The starting design is a 115-residue nanobody set against a lipoprotein SmpA/OmlA domain-containing protein from a Flammeovirgaceae bacterium.

Target sequence: MINHILLYKPNIDKLSTKTFILSIKFKYFAYLVVVLCSCYPTPKVQGFDQNQWEKDLVECNNYRTKQGAPLLINQKDVVLGSNQNEIISLLGSPTKQRLDKRNRKFFFYQLNCENTIELSIRFNAIGAAKEIMIVN

Starting nanobody: QVQLVESGGGLVQAGGSLRLSCAASGFTFSLYDMAWYRQAPGKEREWVAAIGAEDGSTKYADSVKGRFTISRDNAKNTVYLQMNSLKPEDTAVYYCYVQMRSQYWGQGTQVTVSA

In silico complex, binder last:
């Protein structure tokens, strides 16, 4: 429903049309942003830096392995029970997804730039996260 | 729609040079850090270099430091990888990469370095 269209950190690529909408009103900002934003709340993991998580596969500073993933594992009670959209709001799109024959969905997040360590999140049949673990 | 299109790969003898280009479209290029990855036959895809959006800072894998230079031209929405003193070990498919909410990869360009 409502998002921060130019304030959600990644810009959307229909710039010429959105430039006009943006120039009209920052005073209508809340309504426009709300309409375009994701409505899914982000699980609150204390100390987790979403920006560092996002940039780590470009910058390769080992944030995901040394800080991000440990914070998620140590605070799994905040993460477990979340639906897929809430996980995406927290971690971004997974590196890959898998569906097994029992209709369990897996999200995998690459944790290092060599692609040798992953974070695995398993969802049960109703779409709730039930397992989070590091896989070599 | 985010698109990354690499070009400039080819066959070159050891000690030679190549310049890769990655034309980006579908997003505000100047706001995002960009990276190059490569994948050699039988190996996992590995990070090569990155360039920052905000300060233009650069970072390199140890195996390429001093030989490769990443640069960007925000007016052309293009990131470059200048590869000098090429070695057979640099033989790989080279990918342009951006992380936004999702991960976006180019299709790759083949670099082959003959002995």
């Amino acid at each position: 429903m409502i998002n921060h269209i130019l304030l959600y950190k990644p810009n959307i690529d229909k710039l010429s049309t959105k430039t006009f909408i943006l120039s009209i009103k920052f005073k209508y900002f809340a309504y426009l942003v709300v309409v375009l934003c994701s409505c899914y709340p982000t699980p609150k993991v204390q100390g987790f830096d979403q920006n560092q998580w996002e940039k780590d596969l470009v910058e390769c500073n080992n944030y995901r392995t040394k800080q991000g993933a440990p914070l998620l594992i140590n605070q799994k009670d905040v993460v477990l029970g979340s639906n897929q959209n809430e996980i995406i709001s927290l971690l971004g799109s997974p590196t890959k997804q898998r569906l097994d024959k029992r209709n369990r969905k897996f999200f995998f997040y690459q944790l290092n730039c060599e692609n040798t360590i992953e974070l695995s999140i398993r969802f049960n049949a109703i779409g709730a996260a039930k397992e989070i673990m590091i896989v070599n | 729609q985010v698109q990354l299109v690499e070009s400039g790969g080819g066959l070159v003898q050891a000690g030679g040079s190549l310049r890769l280009s990655c034309a980006a479209s579908g997003f505000t290029f100047s706001l995002y850090d960009m990276a190059w990855y490569r994948q050699a036959p039988g190996k996992e895809r590995e990070w090569v270099a990155a360039i920052g959006a905000e300060d233009g800072s650069t970072k390199y894998a140890d195996s390429v430091k001093g030989r490769f230079t990443i640069s960007r031209d925000n007016a052309k929405n293009t990131v470059y990888l200048q590869m000098n003193s090429l070695k057979p070990e640099d033989t790989a498919v080279y990918y342009c990469y951006v992380q936004m909410r999702s991960q976006y990869w180019g299709q790759g360009t083949q670099v082959t370095v003959s002995a």

All structures and outcomes here are computed, and none has been measured in an experiment.

The nanobody gathers A35, A50 and Y97 around V58, on a target helix. Its framework residues Y37 and W47 hydrogen-bond to the backbone of target L57 and V58, while its K59, in CDR2, reaches the start of the following loop. CDR3 holds a second loop, with binder R101, S102 and Q103 all bonding to target S93. Each mutant is compared with the baseline, the best design up to that point.

G52Y puts a large aromatic ring in CDR2, where glycine makes no lasting contact with the target. Under this mutation, interaction is predicted to be disfavoured, and the starting design stays. No reliable pose emerges, so contacts cannot explain the result, though the ring may be hard to accommodate here.

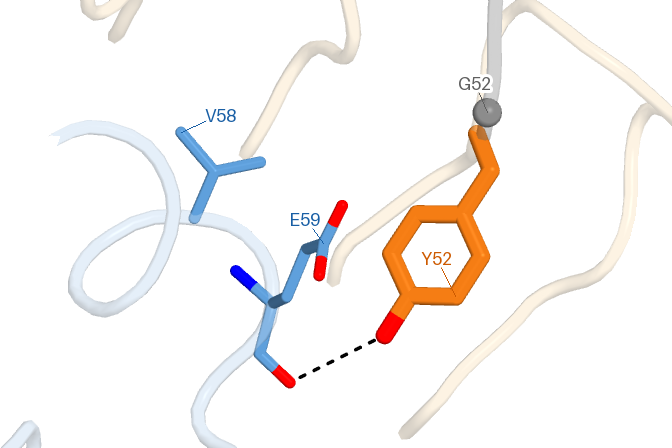
G52Y beside target V58 and E59, with the old side chain in gray, the new one in orange and target residues in blue. Here and below, any dashes link polar atoms that lie close in one sampled model; only those that persist from model to model count as bonds in the text.

Q103H changes the CDR3 glutamine that hydrogen-bonds to the backbone of target S93. Predicted binding rises, and the mutant becomes the baseline. Histidine keeps that bond and also rests against S93. Its flat ring probably adds packing surface while still supplying a hydrogen-bond donor.

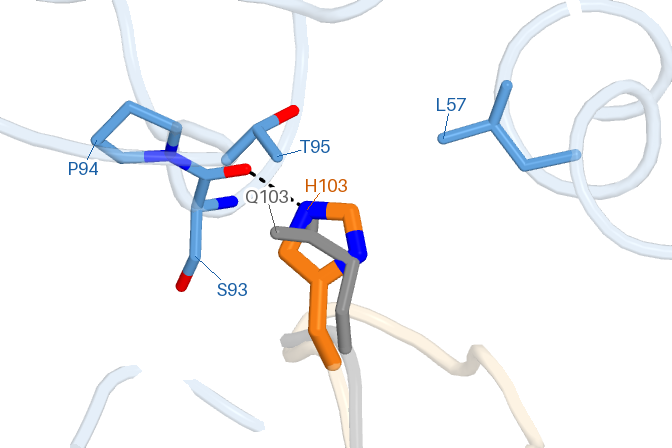
Q103H with target L57, S93, P94 and T95.

S102A removes the neighbouring CDR3 hydroxyl, which also bonds to target S93. The modelled grip is about the same, so serine stays. Alanine only grazes S93, which suggests that the lost bond contributes little, as is common when water can take a polar partner's place.

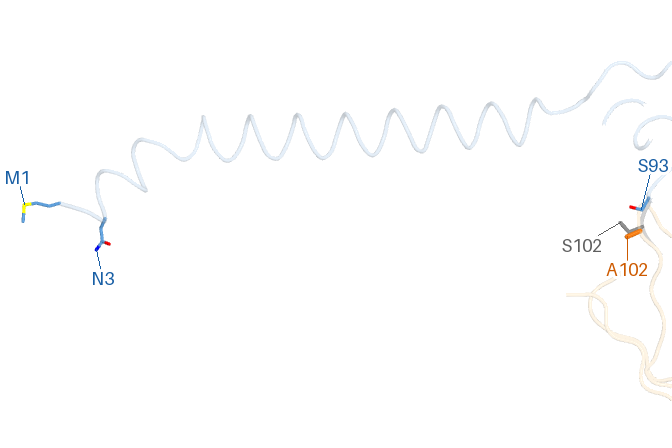
S102A with target M1, N3 and S93.

K59M replaces the lysine that bonds to target N61 and to the backbone of target E59 and C60. Interaction is predicted to be strongly disfavoured, and the mutation is dropped. The mutant cannot be placed on the target with confidence. Methionine has much of lysine's reach but lacks its charged amine, so that polar tip is the likely missing piece.

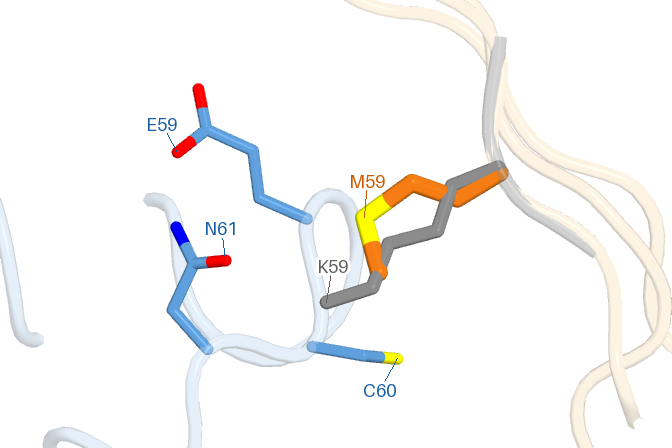
K59M laid onto the baseline pose, with target E59, C60 and N61.

Y104F takes the hydroxyl off a CDR3 tyrosine that has no stable target contact. Computed binding stays level, and the baseline is unchanged. Phenylalanine does not engage the target either, so the hydroxyl seems to matter little to the interface.

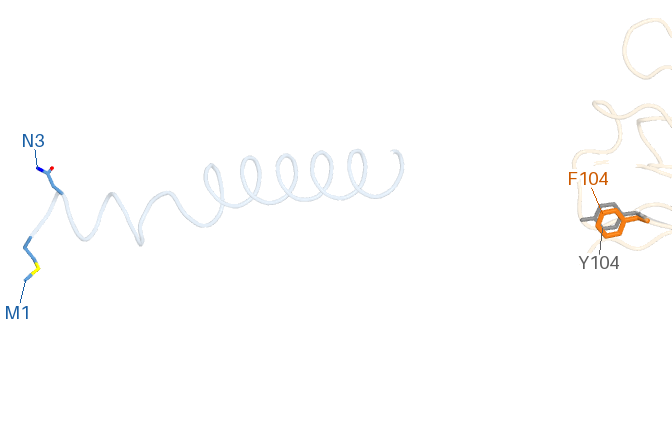
Y104F with target M1 and N3.

Q99R puts a longer, positive side chain in place of the CDR3 glutamine lying against target E54. The nanobody is expected to grip worse, so glutamine remains. Arginine still touches E54 and bonds to the backbone of target L91. Elsewhere, binder R101 gains a salt bridge to target E54, and binder H103 meets target T95. However, the new arginine sits close to target R64, and repulsion between them may outweigh those gains.

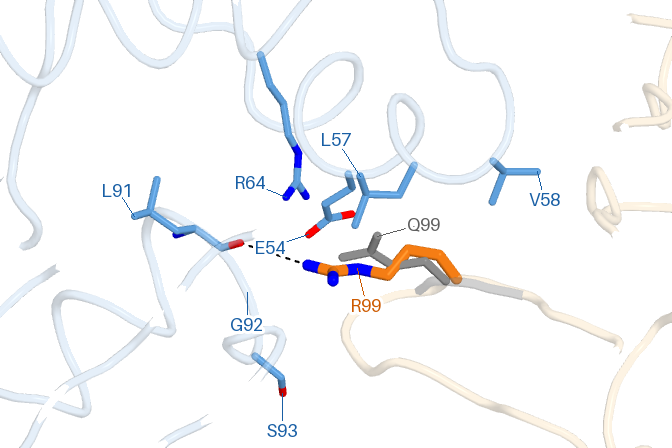
Q99R with target E54, R64, L91 and nearby residues.

K59P exchanges the lysine bonded to target E59, C60 and N61 for proline. The prediction strongly disfavours this interaction, and lysine is kept. There is no dependable pose to inspect, but proline cannot donate lysine's hydrogen bonds and may also distort the binder's backbone.

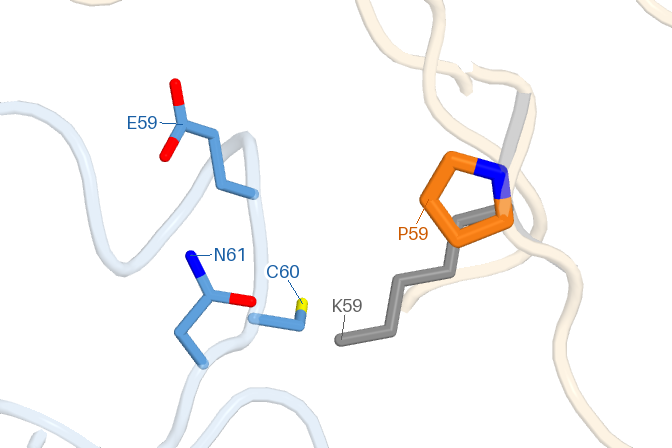
K59P laid onto the baseline pose, with target E59, C60 and N61.

S102I swaps the serine bonded to target S93 for a branched hydrophobic residue. Predicted binding drops, and the baseline stands. The mutant's position on the target is uncertain. Since alanine is tolerated here, isoleucine's bulk is a likelier cause than the missing hydroxyl.

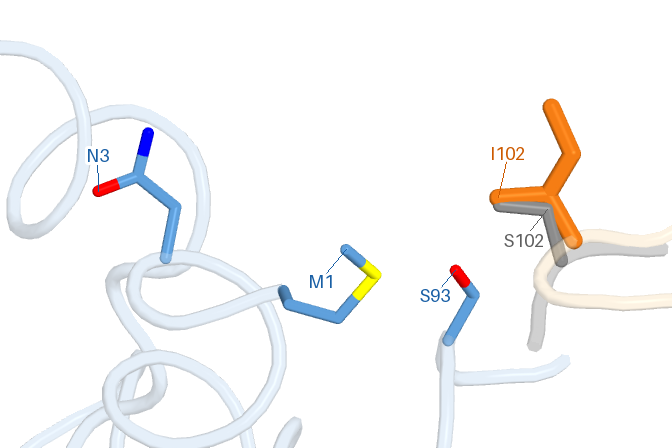
S102I with target M1, N3 and S93.

A50I enlarges the CDR2 alanine that sits against target V58. The modelled grip is far worse, so alanine stays. No trustworthy arrangement of the complex is found. Several binder side chains already surround V58, and there is probably too little room for isoleucine.

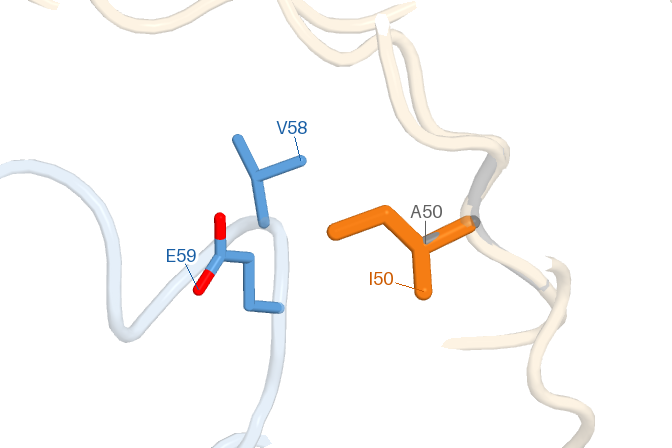
A50I laid onto the baseline pose, with target V58 and E59.

K59L puts leucine where lysine bonds to target E59, C60 and N61. Interaction is computed to be heavily disfavoured, and the mutation is discarded. Again the pose is unresolved. Taken with methionine and proline, leucine suggests that hydrophobic surface cannot stand in for hydrogen bonds to this polar stretch.

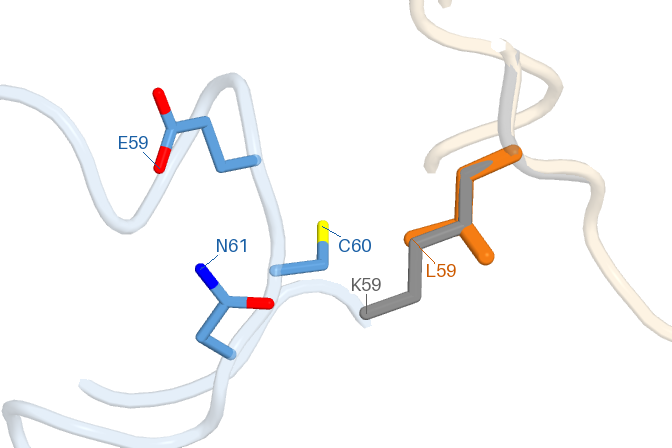
K59L laid onto the baseline pose, with target E59, C60 and N61.

D33S changes a CDR1 aspartate that touches target V58 and E59, with its negative charge close to that of E59. Predicted binding rises sharply, making D33S+Q103H the baseline. Serine nestles against target E59 and hydrogen-bonds to it. Binder Q99 also gains a bond to target R64, while binder A50 loses touch with target V58. The likely benefit is twofold: a repulsion disappears, and a small donor takes its place.

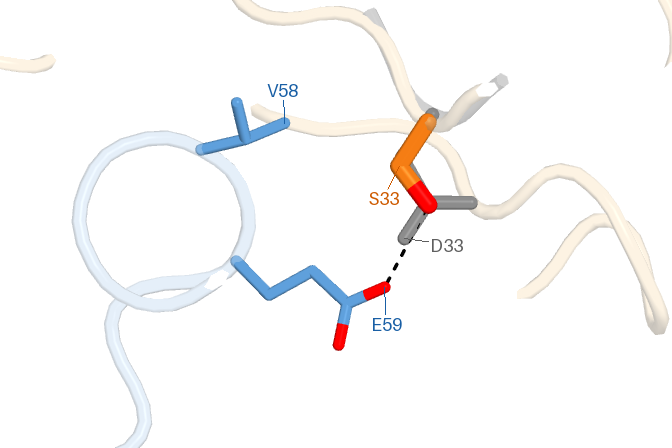
D33S with target V58 and E59.

H103E replaces the histidine that bonds to the backbone of target S93 and now leans on both S93 and T95. The nanobody is expected to grip far worse, and histidine is retained. Glutamate merely brushes T95. Binder R101 loses a backbone bond to target S93 and binder Q99 loses its bond to target R64, although binder A50 regains target V58. Glutamate is about the size of the original glutamine but has no side-chain donor, which may leave CDR3 poorly anchored.

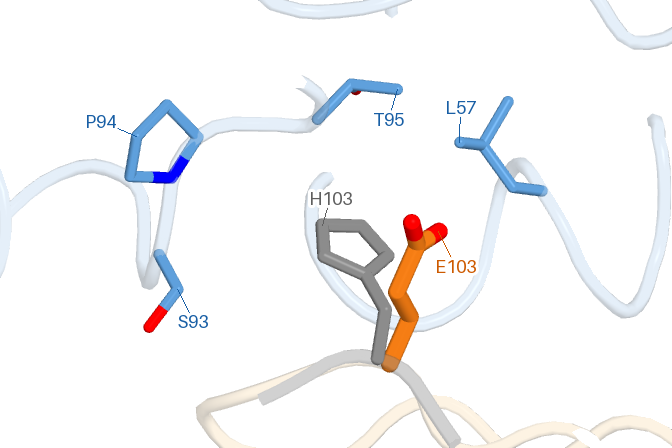
H103E with target L57, S93, P94 and T95.

G52Y is now made on the D33S+Q103H baseline, where the glycine still has no regular target partner. Predicted interaction is essentially unaffected, and the mutation is not carried forward. Tyrosine lies against target E59 and bonds to its backbone and to target N61. In exchange, binder K59 loses its bond to that same backbone, and binder Q99 and R101 lose bonds to target R64 and E54, respectively. Gains and losses appear to cancel. The contrast with the starting design shows that a mutation's predicted effect can depend on the rest of the sequence.

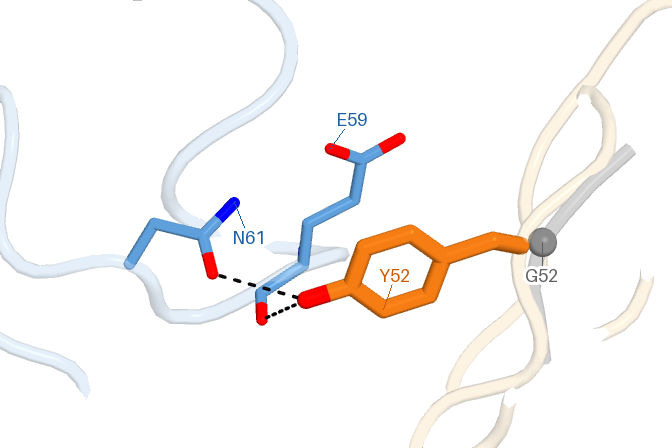
G52Y with target E59 and N61.

H103T puts a short, branched residue in place of the histidine contacting target S93 and T95. Computed binding drops steeply, so the baseline holds. Threonine makes no consistent contact, and the binder again loses the Q99 bond to target R64 and an R101 backbone bond to target S93. Threonine can donate a hydrogen bond, but it is probably too short to reach where glutamine and histidine do.

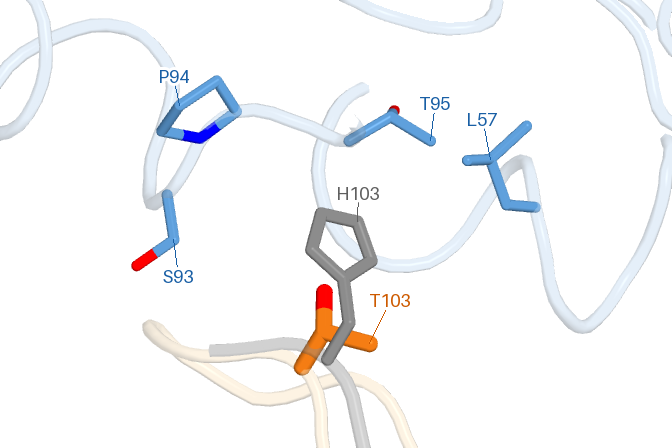
H103T with target L57, S93, P94 and T95.

K59Y substitutes tyrosine for the lysine bonded to target E59, C60 and N61. The modelled grip is worse, and lysine stays. The ring rests on target E59 but makes none of lysine's hydrogen bonds. Binder S33 and A50 pick up contact with target V58, yet added packing apparently does not repay the lost polar links.

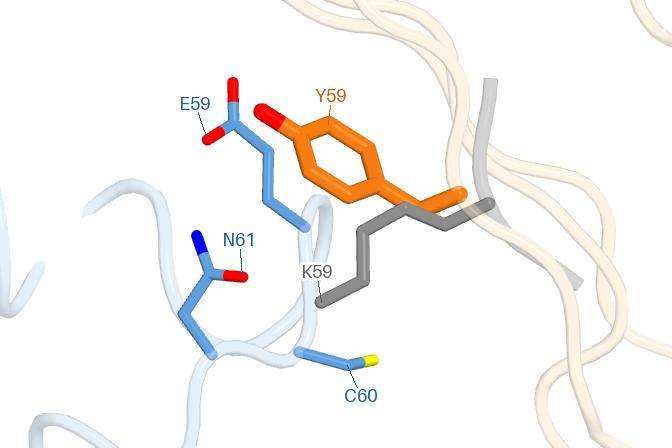
K59Y with target E59, C60 and N61.

R101T shortens a CDR3 arginine that uses its backbone to bond to target E54 and S93. Interaction is predicted to be largely unaffected, and arginine remains in the baseline. Threonine keeps the backbone bonds to S93, though not the one to E54. This position seems to work mainly through its main chain, which would explain why such a different side chain is tolerated.

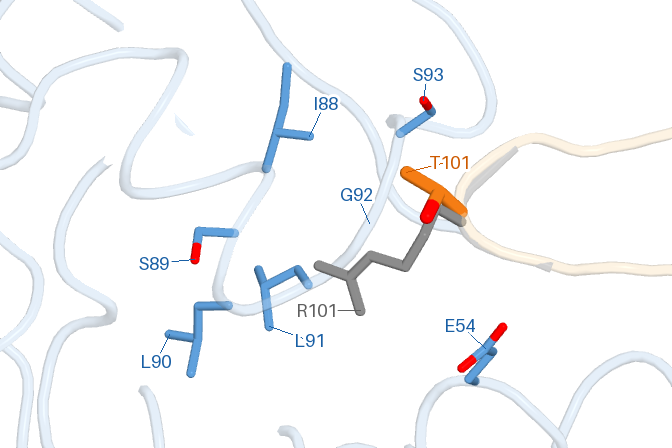
R101T with target E54 and the stretch from I88 to S93.

Q99N trims one methylene from the glutamine that touches target E54 and bonds to target R64. Predicted binding rises, and the mutation joins the baseline. Asparagine gives up the R64 bond, stays against E54 and hydrogen-bonds to its backbone. The shorter amide may fit that backbone better while having less flexibility to lose, and unlike arginine it brings no positive charge near R64.

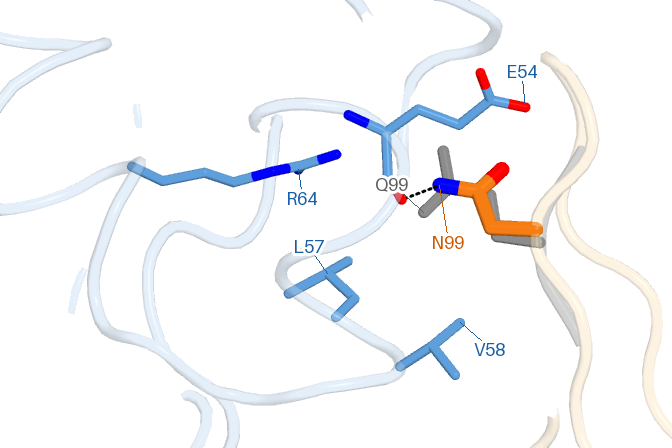
Q99N with target E54, L57, V58 and R64.

S33R introduces a long, positive side chain where serine touches and bonds to target E59. The nanobody is expected to grip worse, so serine is kept. Arginine forms a salt bridge with E59 and lies along target K55, while binder A50 regains contact with target V58. These contacts alone do not explain the decline. Arginine's bulk, or its nearness to the positive K55, may cost more than the salt bridge returns.

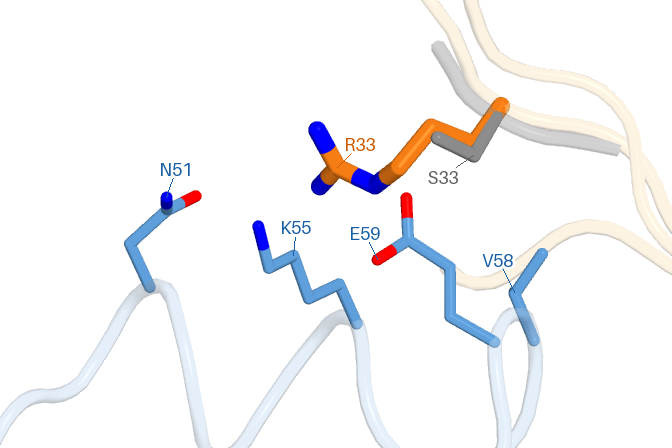
S33R with target N51, K55, V58 and E59.

The best design overall is D33S+Q99N+Q103H. It is predicted to bind far better than the starting nanobody, and its interface is modelled with confidence.

Final nanobody: QVQLVESGGGLVQAGGSLRLSCAASGFTFSLYSMAWYRQAPGKEREWVAAIGAEDGSTKYADSVKGRFTISRDNAKNTVYLQMNSLKPEDTAVYYCYVNMRSHYWGQGTQVTVSA

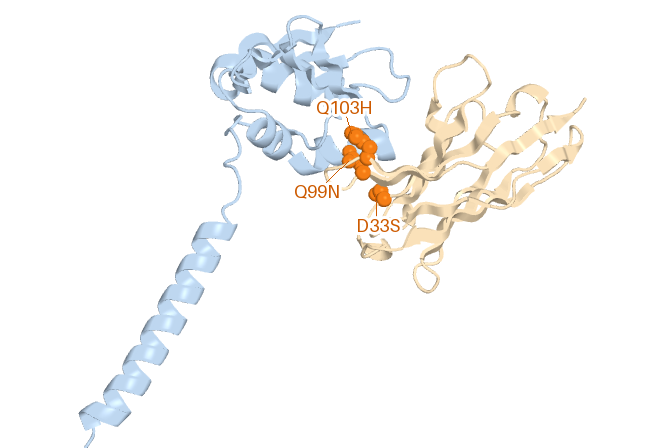
The whole final complex, with the target in pale blue, the binder in pale orange and the side chains of D33S+Q99N+Q103H as orange spheres.

The predictions favour a binder that covers the target's hydrophobic L57 and V58 and hydrogen-bonds to the exposed backbone nearby. Binder A35 and Y97 provide the cover, with Y37 and W47 bonding alongside, though none of these is tested by mutation. Binder position 59 favours lysine, whose amine can reach target C60 and N61, over methionine, leucine, proline or tyrosine. Position 33 favours a small neutral donor facing target E59, with serine ahead of both aspartate and arginine.

In CDR3, the predictions favour a short amide at 99 against target E54, main-chain bonding from 101 to target S93, and histidine at 103, which both bonds to S93 and packs against it. There is some latitude in the side chains at 101 and 104, and at 102 if it stays small. The changes to avoid are extra bulk at 50 or 102, an acidic or short side chain at 103, and like charges beside target E59 or R64. Tyrosine at 52 is neutral at best. On this surface, a neutral hydrogen-bond donor of suitable length is expected to do more for binding than added charge or hydrophobic bulk.